The surface covered by this antibody Fv was a patch of strands and adjoining loops on a bacterial T9SS type A sorting domain-containing protein. Small and nonpolar residues made up much of it, with a few charged ones among them. Everything said here about structures and binding comes from computational prediction, not measurement.

Target sequence: MVDAARPNPFATRTSIRLTLDAAAAVDVGVYDLAGRRLATLHAGPLAIGVHTFDWDGRPDDGGAVRSGVYFVRAGVVGHPATTQKLVMVRGD

Starting Fv: VH: EVHLQQSGPELVKPGASVKMSCKTSGYTSNNYEIHWMKQSHGKSLEWIGGINPSDGETTYNQKFKVRATLTVGRSSSTAYMDLRSLTSEDSAVYYCVRQNRRNTGALDVWGAGTTVTVSS VL: DIVLTQSPGSLTVSLGQRATISCRASESLSLGDLSFTHWYQQKPGQSPKLLIYRASNRAFGIPARFNGSGSGTDFALTINPVEADDVATYFCQQHYRWPLTFGGGTKLEIK

Folding the sequences together gives this model.
């Protein structure tokens, strides 16, 4: 289960918390409004417990950090995917 | 440049232990783990275990858990594997490998390997 | 443990031809659209080198003639066209659950 990101809105960095009740394969990705995958925050197995993933708004391809609406999607084997809205607010 | 420098070859007798090292450079350890692989001559790779340098958390292949210990020296940027109670079956090349946990999820940079020879 | 079965065990091709290497998993390695399967190249006397991550993504600096495909339990690495520099053993590897496991390898040779 993924909790709401904190802080959100965020200016520099936000944290996403995922809680697992059993070890599982996990995929955590960040997407733009067009549905394009911008970043992979985790790909692989995770143990039971609480896991935290940070994102600073920077896409994996090295592109510019931009204000806007994004979505973090957490996929966990054996569970429905969960999605949380992220709001990035730059001072300019 | 990202580099994993492994310690030199080891020639040991049955029953001995070896401790091999893997000095990392050219990157910060955030979002990366160090994994250890065994490759016997002419064979595929076998995963021994992995360690997260930031908190020392380890995961082991149960086949090796009794005889292998993974540690890190955080100030020296060096990962270690201590392998105990060696037999001729342990003669192999041992690789340390960096896993990119964040982006690819893959084993992206490999050391050159440490050759261990166990002879009577 | 997840077993990865590669075929063929060895493969001999002419320069400029297509080579295809198969990797079959004992259970699905996919979660939604994503797969936790990776491919590595090991040239004689060298360490393995990452070619393809998450089934179909080329690692940095890997030529476009290397392509990964597949999902679920069936994955493939295609090399087209094959060049002399491609003489190596190729391994698939899963990062779906512990223990991490590798396929048995496929040796590519040029005739």

Binder residues are marked HC (heavy chain) or LC (light chain), and unmarked residues belong to the target. Numbering runs sequentially along each chain and follows no antibody scheme.

At the start, LC L31 in CDR-L1 lay against V26, G75, V76 and V77, while LC L34 met D27 and LC F36 covered A25, V26, A43 and G44. In CDR-L3, LC H95 rested on P45, LC Y96 on A25 and V77, and LC W98 on P45, L46 and A47. CDR-H3 reached L41 and D54 through HC R102, and D60 through HC N103. Each step was made on the incumbent, the best design up to that point, and compared with it.

In step 1, the binder bearing LC R97W was predicted to engage the target less tightly than the incumbent. The CDR-L3 arginine had only grazed P45, whereas tryptophan spread over A23, A24, A25 and P45. LC F36 lost V26, however, so the bulky ring may have gained its contacts by disturbing the fit nearby. The substitution was dropped.

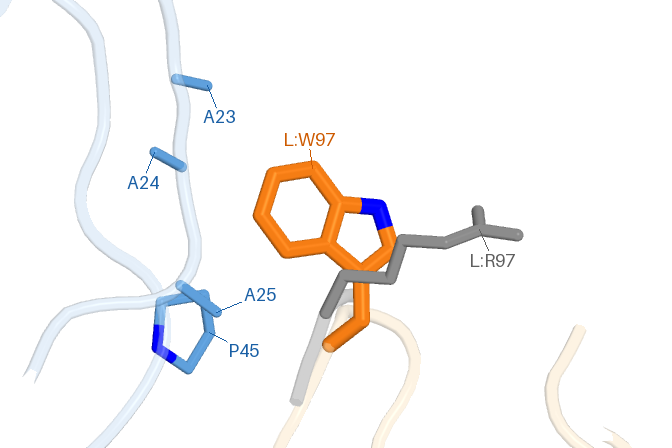
LC R97W beside target A23, A24, A25 and P45, with the old side chain in gray, the new one in orange and target residues in blue. Here and below, any dashes link polar atoms that lie close in one sampled model; some don't hold up in repeat predictions, and the text doesn't count them.

Step 2 combined LC L31D with LC R54Y, which rendered the modelled binder far less sticky toward the target. The variant could not be placed reliably, so its contacts were unknown. Tyrosine removed a CDR-L2 positive charge that had sat near R37, but aspartate would have brought a charge to the nonpolar patch of V26, G75, V76 and V77. The cost of burying it was a plausible cause, though not an isolated one. Neither substitution was kept.

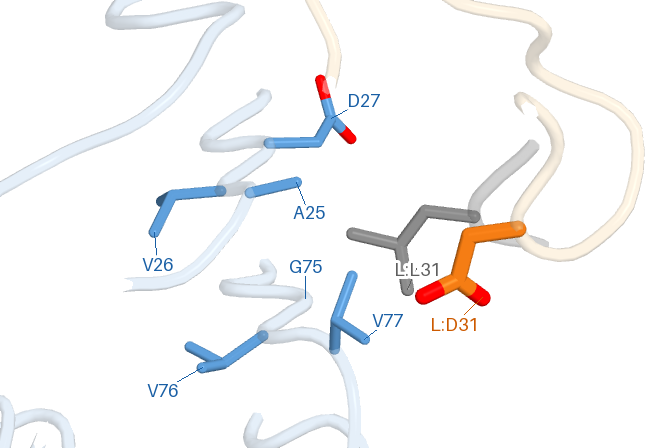
LC L31D, with the variant laid onto the earlier design's pose, near target A25 to D27 and G75 to V77.

With HC R102L and LC H95I in step 3, the incumbent was expected to remain by far the better binder. HC L102 still met L41 but could not make the arginine's hydrogen bond to the D54 backbone. LC I95 touched G44 where histidine had rested on P45, and LC L31 lost V26. The damage could not be divided between the substitutions, and both were discarded.

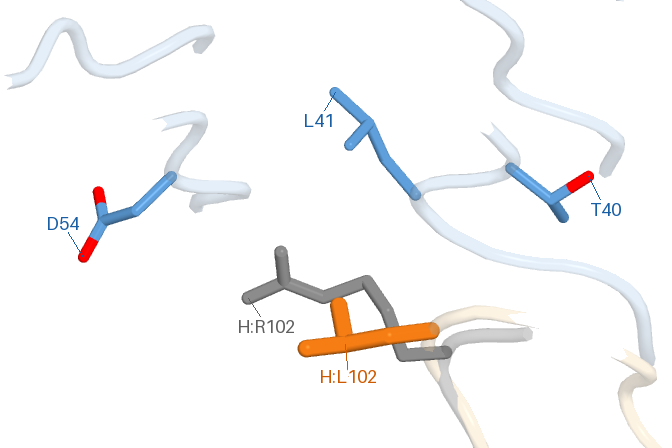
HC R102L with target T40, L41 and D54.

Step 4, LC R97K, seemed binding-neutral in the prediction. Lysine kept the positive charge and skimmed P45 just as arginine had, leaving the interface with little to respond to. The incumbent stayed.

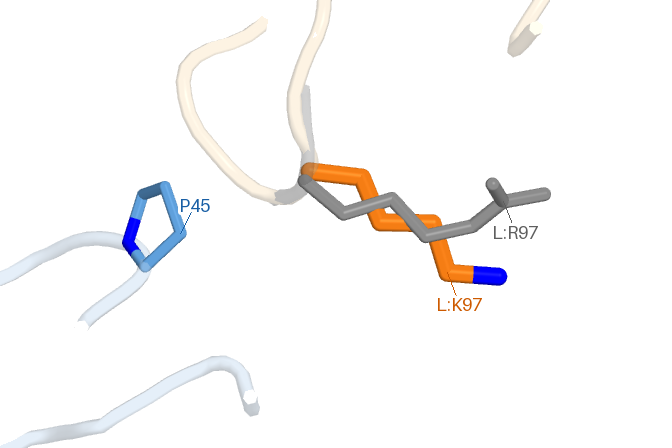
LC R97K with target P45.

The binder bearing LC R97A in step 5 was computed to engage the target about as tightly as the incumbent. Alanine, too, made only glancing contact with P45. Since the charge and most of the side chain could go without evident cost, the arginine probably contributed little. The change was not adopted.

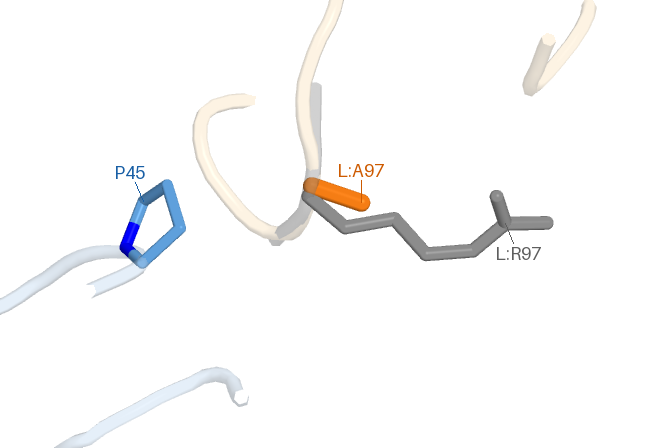
LC R97A with target P45.

In step 6, LC L31S made the binder less sticky in the model. Serine retained V77 but gave up the leucine's contacts with V26, G75 and V76. This lone substitution suggested that the patch needed a nonpolar side chain large enough to span it, a reading also consistent with step 2. Leucine was retained.

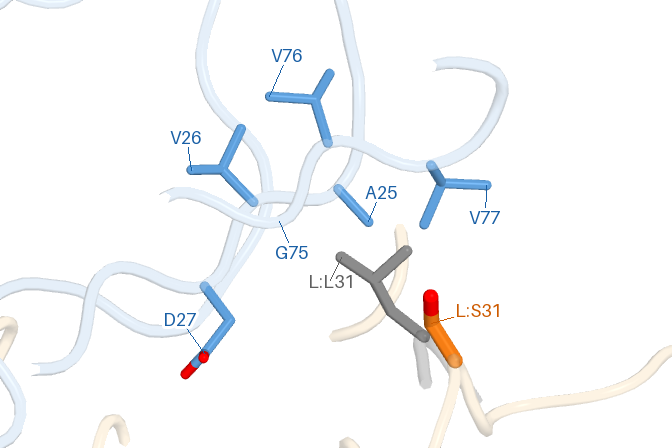
LC L31S near target A25 to D27 and G75 to V77.

Step 7 introduced LC W98F and left the incumbent the better predicted binder. Phenylalanine covered P45 and L46 but no longer reached A47, and LC F36 lost V26. An aromatic ring alone was apparently insufficient where the broader indole had covered the whole stretch. Tryptophan stayed.

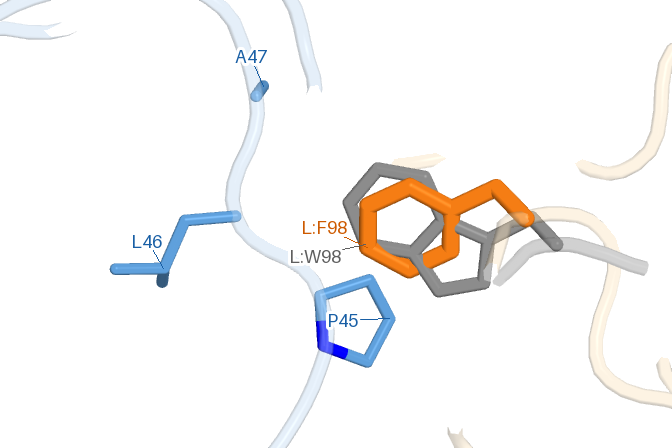
LC W98F with target P45, L46 and A47.

Step 8 paired LC F36Y with LC R97L and seemed to hurt predicted binding. Tyrosine kept A43 and G44 and formed hydrogen bonds to D27 and the V26 backbone, but lost the nonpolar contact with A25 and V26. LC L97 settled against A24, where arginine had merely brushed P45. New hydrogen bonds must repay the cost of stripping water from their partners, and these may not have, although the leucine could also have been responsible. The pair was dropped.

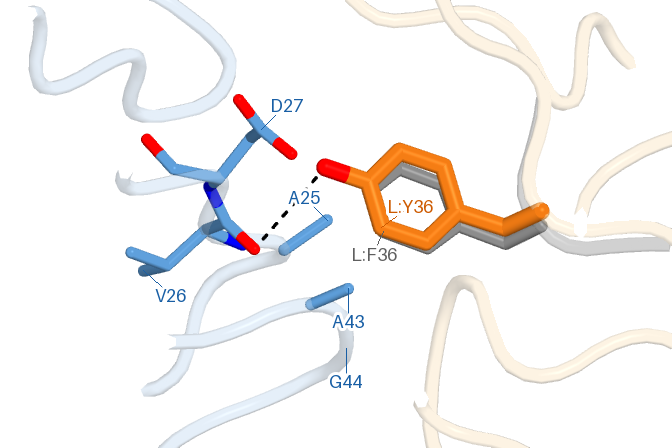
LC F36Y among target A25, V26, D27, A43 and G44.

In step 9, the binder bearing HC R102G and LC G32S was predicted to engage the target more tightly than the incumbent. Glycine surrendered the arginine's hold on L41 and the D54 backbone, and only skirted T40, L41 and H42. Its neighbours gained: HC R101 came against H42, and HC N103 formed a backbone-to-backbone hydrogen bond with T40. LC S32 lightly touched R73, where glycine had made no lasting contact. A more flexible CDR-H3 may have settled closer to the target strand, but neither substitution was tested alone. Both were carried forward in the new incumbent.

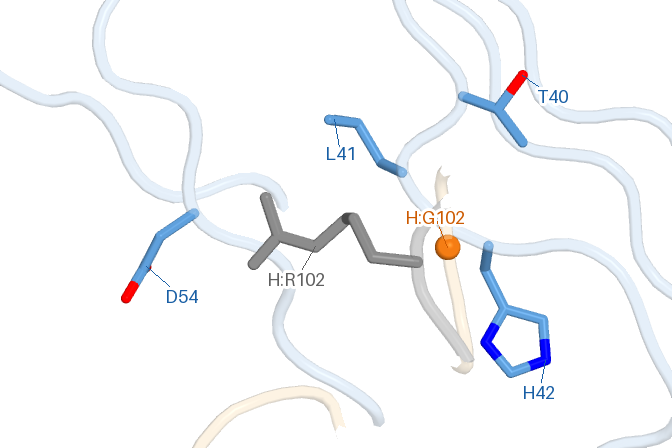
HC R102G with target T40, L41, H42 and D54.

LC L34W and LC Y96F, in step 10, rendered the modelled binder much less sticky. Tryptophan extended beyond the leucine's contact with D27 to R37, T40 and A43, while phenylalanine kept the tyrosine's partners, A25 and V77. LC L31 gained D27, but LC F36 lost V26, and the heavy-chain contacts acquired in step 9 disappeared. The indole may have crowded the strand used by CDR-H3, though a cost from the missing hydroxyl could not be excluded. Both were rejected.

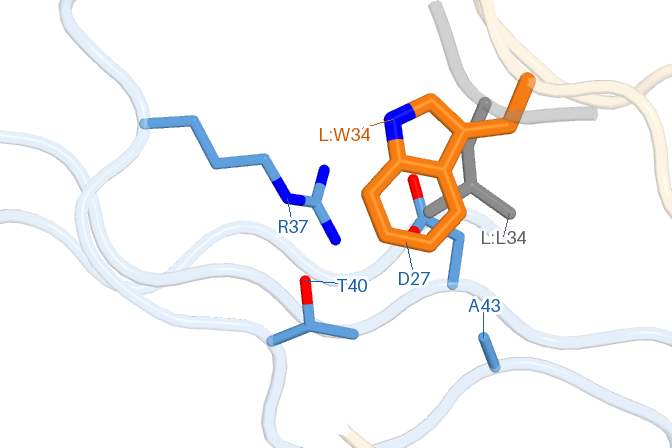
LC L34W with target D27, R37, T40 and A43.

With HC R101P and LC F36L in step 11, the incumbent was roughly matched as a predicted binder. Proline, which has no backbone NH, lost the arginine's backbone hydrogen bond with A43 and only brushed L41 and H42. Leucine held A43 but not V26 or G44. HC N103 lost its bond to T40, LC L31 traded G75 and V76 for A25 and D27, and LC S32 gained a hydrogen bond to D27. The contacts did not clearly explain why so much rearrangement came out even. The incumbent stayed.

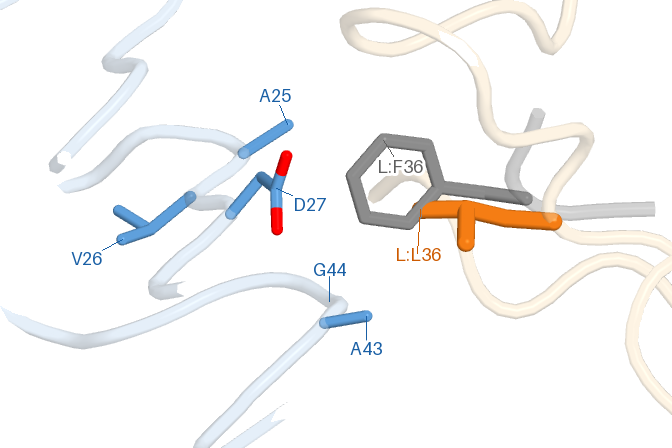
LC F36L among target A25, V26, D27, A43 and G44.

Step 12, HC N103K with LC Y96W, appeared to weaken computed binding. Lysine still met D60, but the backbone bond with T40 was gone, and HC R101 left H42. Tryptophan reached only the tyrosine's partners, A25 and V77. A loosened CDR-H3 was a possible explanation, whichever substitution caused it. Neither was kept.

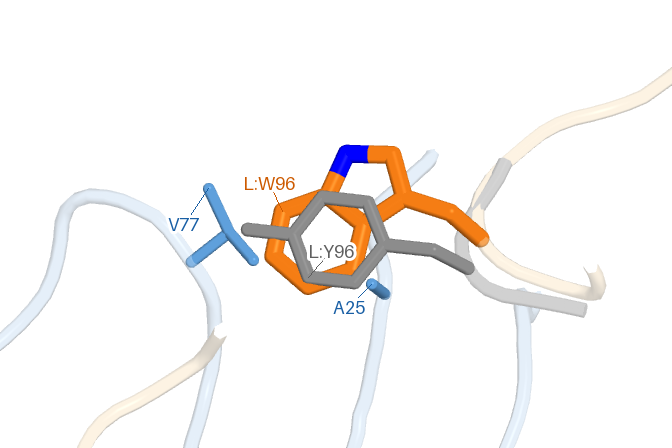
LC Y96W with target A25 and V77.

In step 13, the binder bearing LC D33M and LC R54Y was expected to hold the target less tightly than the incumbent. Methionine found no stable partner, whereas aspartate had been at the fringe of R73. Tyrosine removed the like-charge pairing with R37 and lay against A43. LC L31 gained A25 and D27 but lost V76, and HC R101 lost H42. Any relief of repulsion was perhaps outweighed by these shifts or by losing a weak attraction to R73. The pair was set aside.

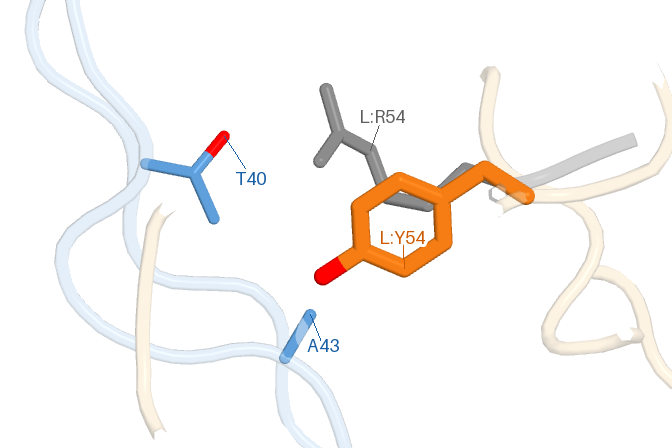
LC R54Y with target T40 and A43.

Step 14 brought HC R101H and LC W98Y, which made the binder far less sticky in the prediction. Histidine preserved both the contact with H42 and the backbone bond with A43. Tyrosine kept only P45, leaving L46 and A47. Together with step 7, this pointed to the loss of the indole as the likelier cause, without clearing the histidine. Both were dropped.

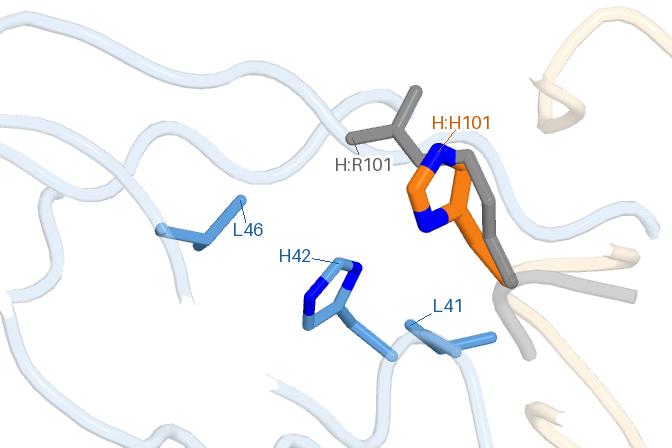
HC R101H with target L41, H42 and L46.

With LC S32Y in step 15, the incumbent was outperformed as a predicted binder. Serine had scarcely reached R73, but tyrosine lay against G75 and A81 and hydrogen-bonded to the backbone of H79 and A81. Small residues leave the main chain accessible, which probably let the ring sit close and offered partners for its hydroxyl. The gain belonged to this substitution alone, and the variant became the incumbent.

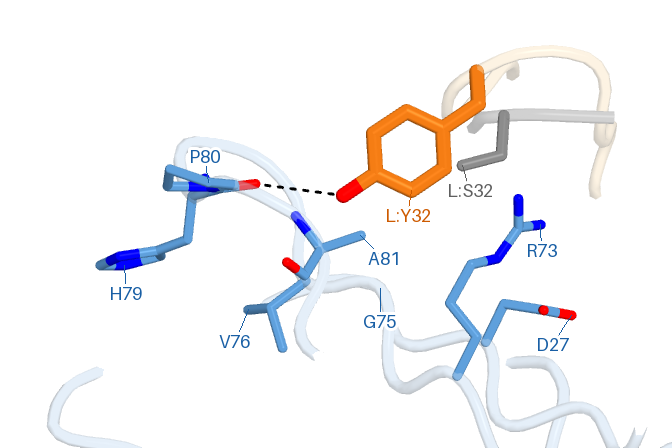
LC S32Y near target D27, R73, G75, V76 and H79 to A81.

Step 16, LC R97Q, looked neutral for modelled binding. Glutamine grazed P45 as arginine had, again suggesting that charge mattered little at this position. The incumbent was unchanged.

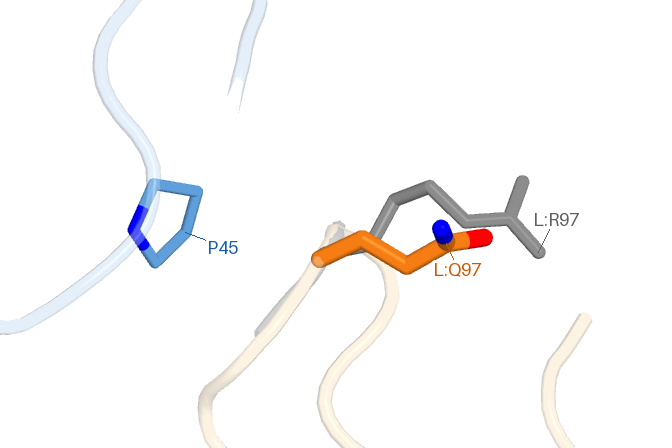
LC R97Q with target P45.

In step 17, the binder bearing HC T104N and LC R58L was predicted to engage the target less tightly than the incumbent. Threonine had made no lasting contact, whereas asparagine hydrogen-bonded to R37 and T40 and lay against T40 and A43. LC position 58, in CDR-L2, had no steady partner before or after. LC L31 gained D27 and LC Y32 bonded to the V76 backbone, but HC R101 lost its backbone bond with A43, and LC L31 lost G75 and V76. The new contacts may have displaced more useful ones, though an indirect effect of LC R58L remained possible. Neither was kept.

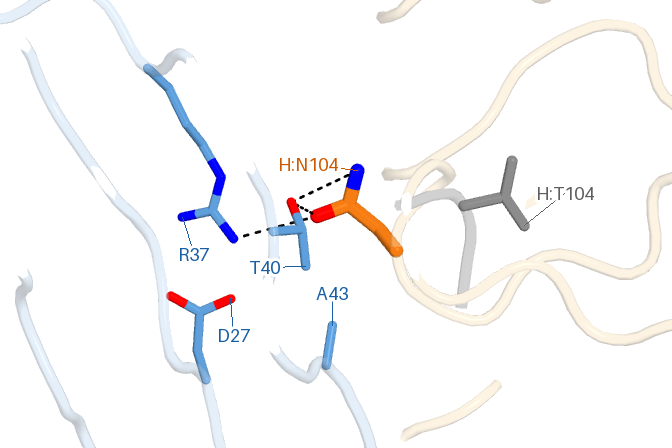
HC T104N with target D27, R37, T40 and A43.

The best design overall was the one from step 15, carrying HC R102G and LC G32Y, the latter reached by way of serine. It was predicted to bind far better than the starting Fv, and its interface was modelled with confidence.

Final Fv: VH: EVHLQQSGPELVKPGASVKMSCKTSGYTSNNYEIHWMKQSHGKSLEWIGGINPSDGETTYNQKFKVRATLTVGRSSSTAYMDLRSLTSEDSAVYYCVRQNRGNTGALDVWGAGTTVTVSS VL: DIVLTQSPGSLTVSLGQRATISCRASESLSLYDLSFTHWYQQKPGQSPKLLIYRASNRAFGIPARFNGSGSGTDFALTINPVEADDVATYFCQQHYRWPLTFGGGTKLEIK

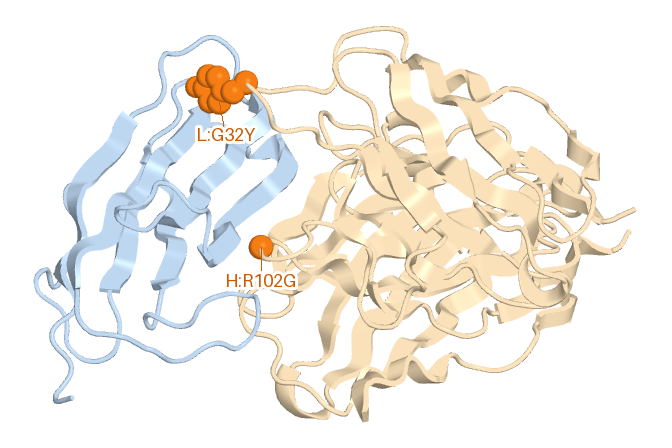
The whole final complex, with the target in pale blue, the binder in pale orange and the side chains that differ from the start as orange spheres.

The predictions favored a binder whose light chain covered the target's nonpolar patches with side chains of matching size. The clearest cases were leucine at LC 31 against G75 to V77, tryptophan at LC 98 across P45 to A47, and tyrosine at LC 32 against G75 and the backbone of H79 and A81. LC L34, LC F36, LC H95 and LC Y96 completed that surface, although they were changed only in pairs, and leucine at LC 36 was tolerated alongside HC R101P. In CDR-H3, the favored arrangement had glycine at HC 102, flanked by backbone hydrogen bonds from HC R101 to A43 and from HC N103 to T40. LC R54 ended up bonded to T40 despite the nearby R37, and both pairs that replaced it with tyrosine fared worse. LC 97 accepted lysine, alanine or glutamine without benefit. The predictions argued against a small polar or charged residue at LC 31, a smaller ring at LC 98, tryptophan at LC 97 and possibly at LC 34, and new contacts made at the expense of the existing fit.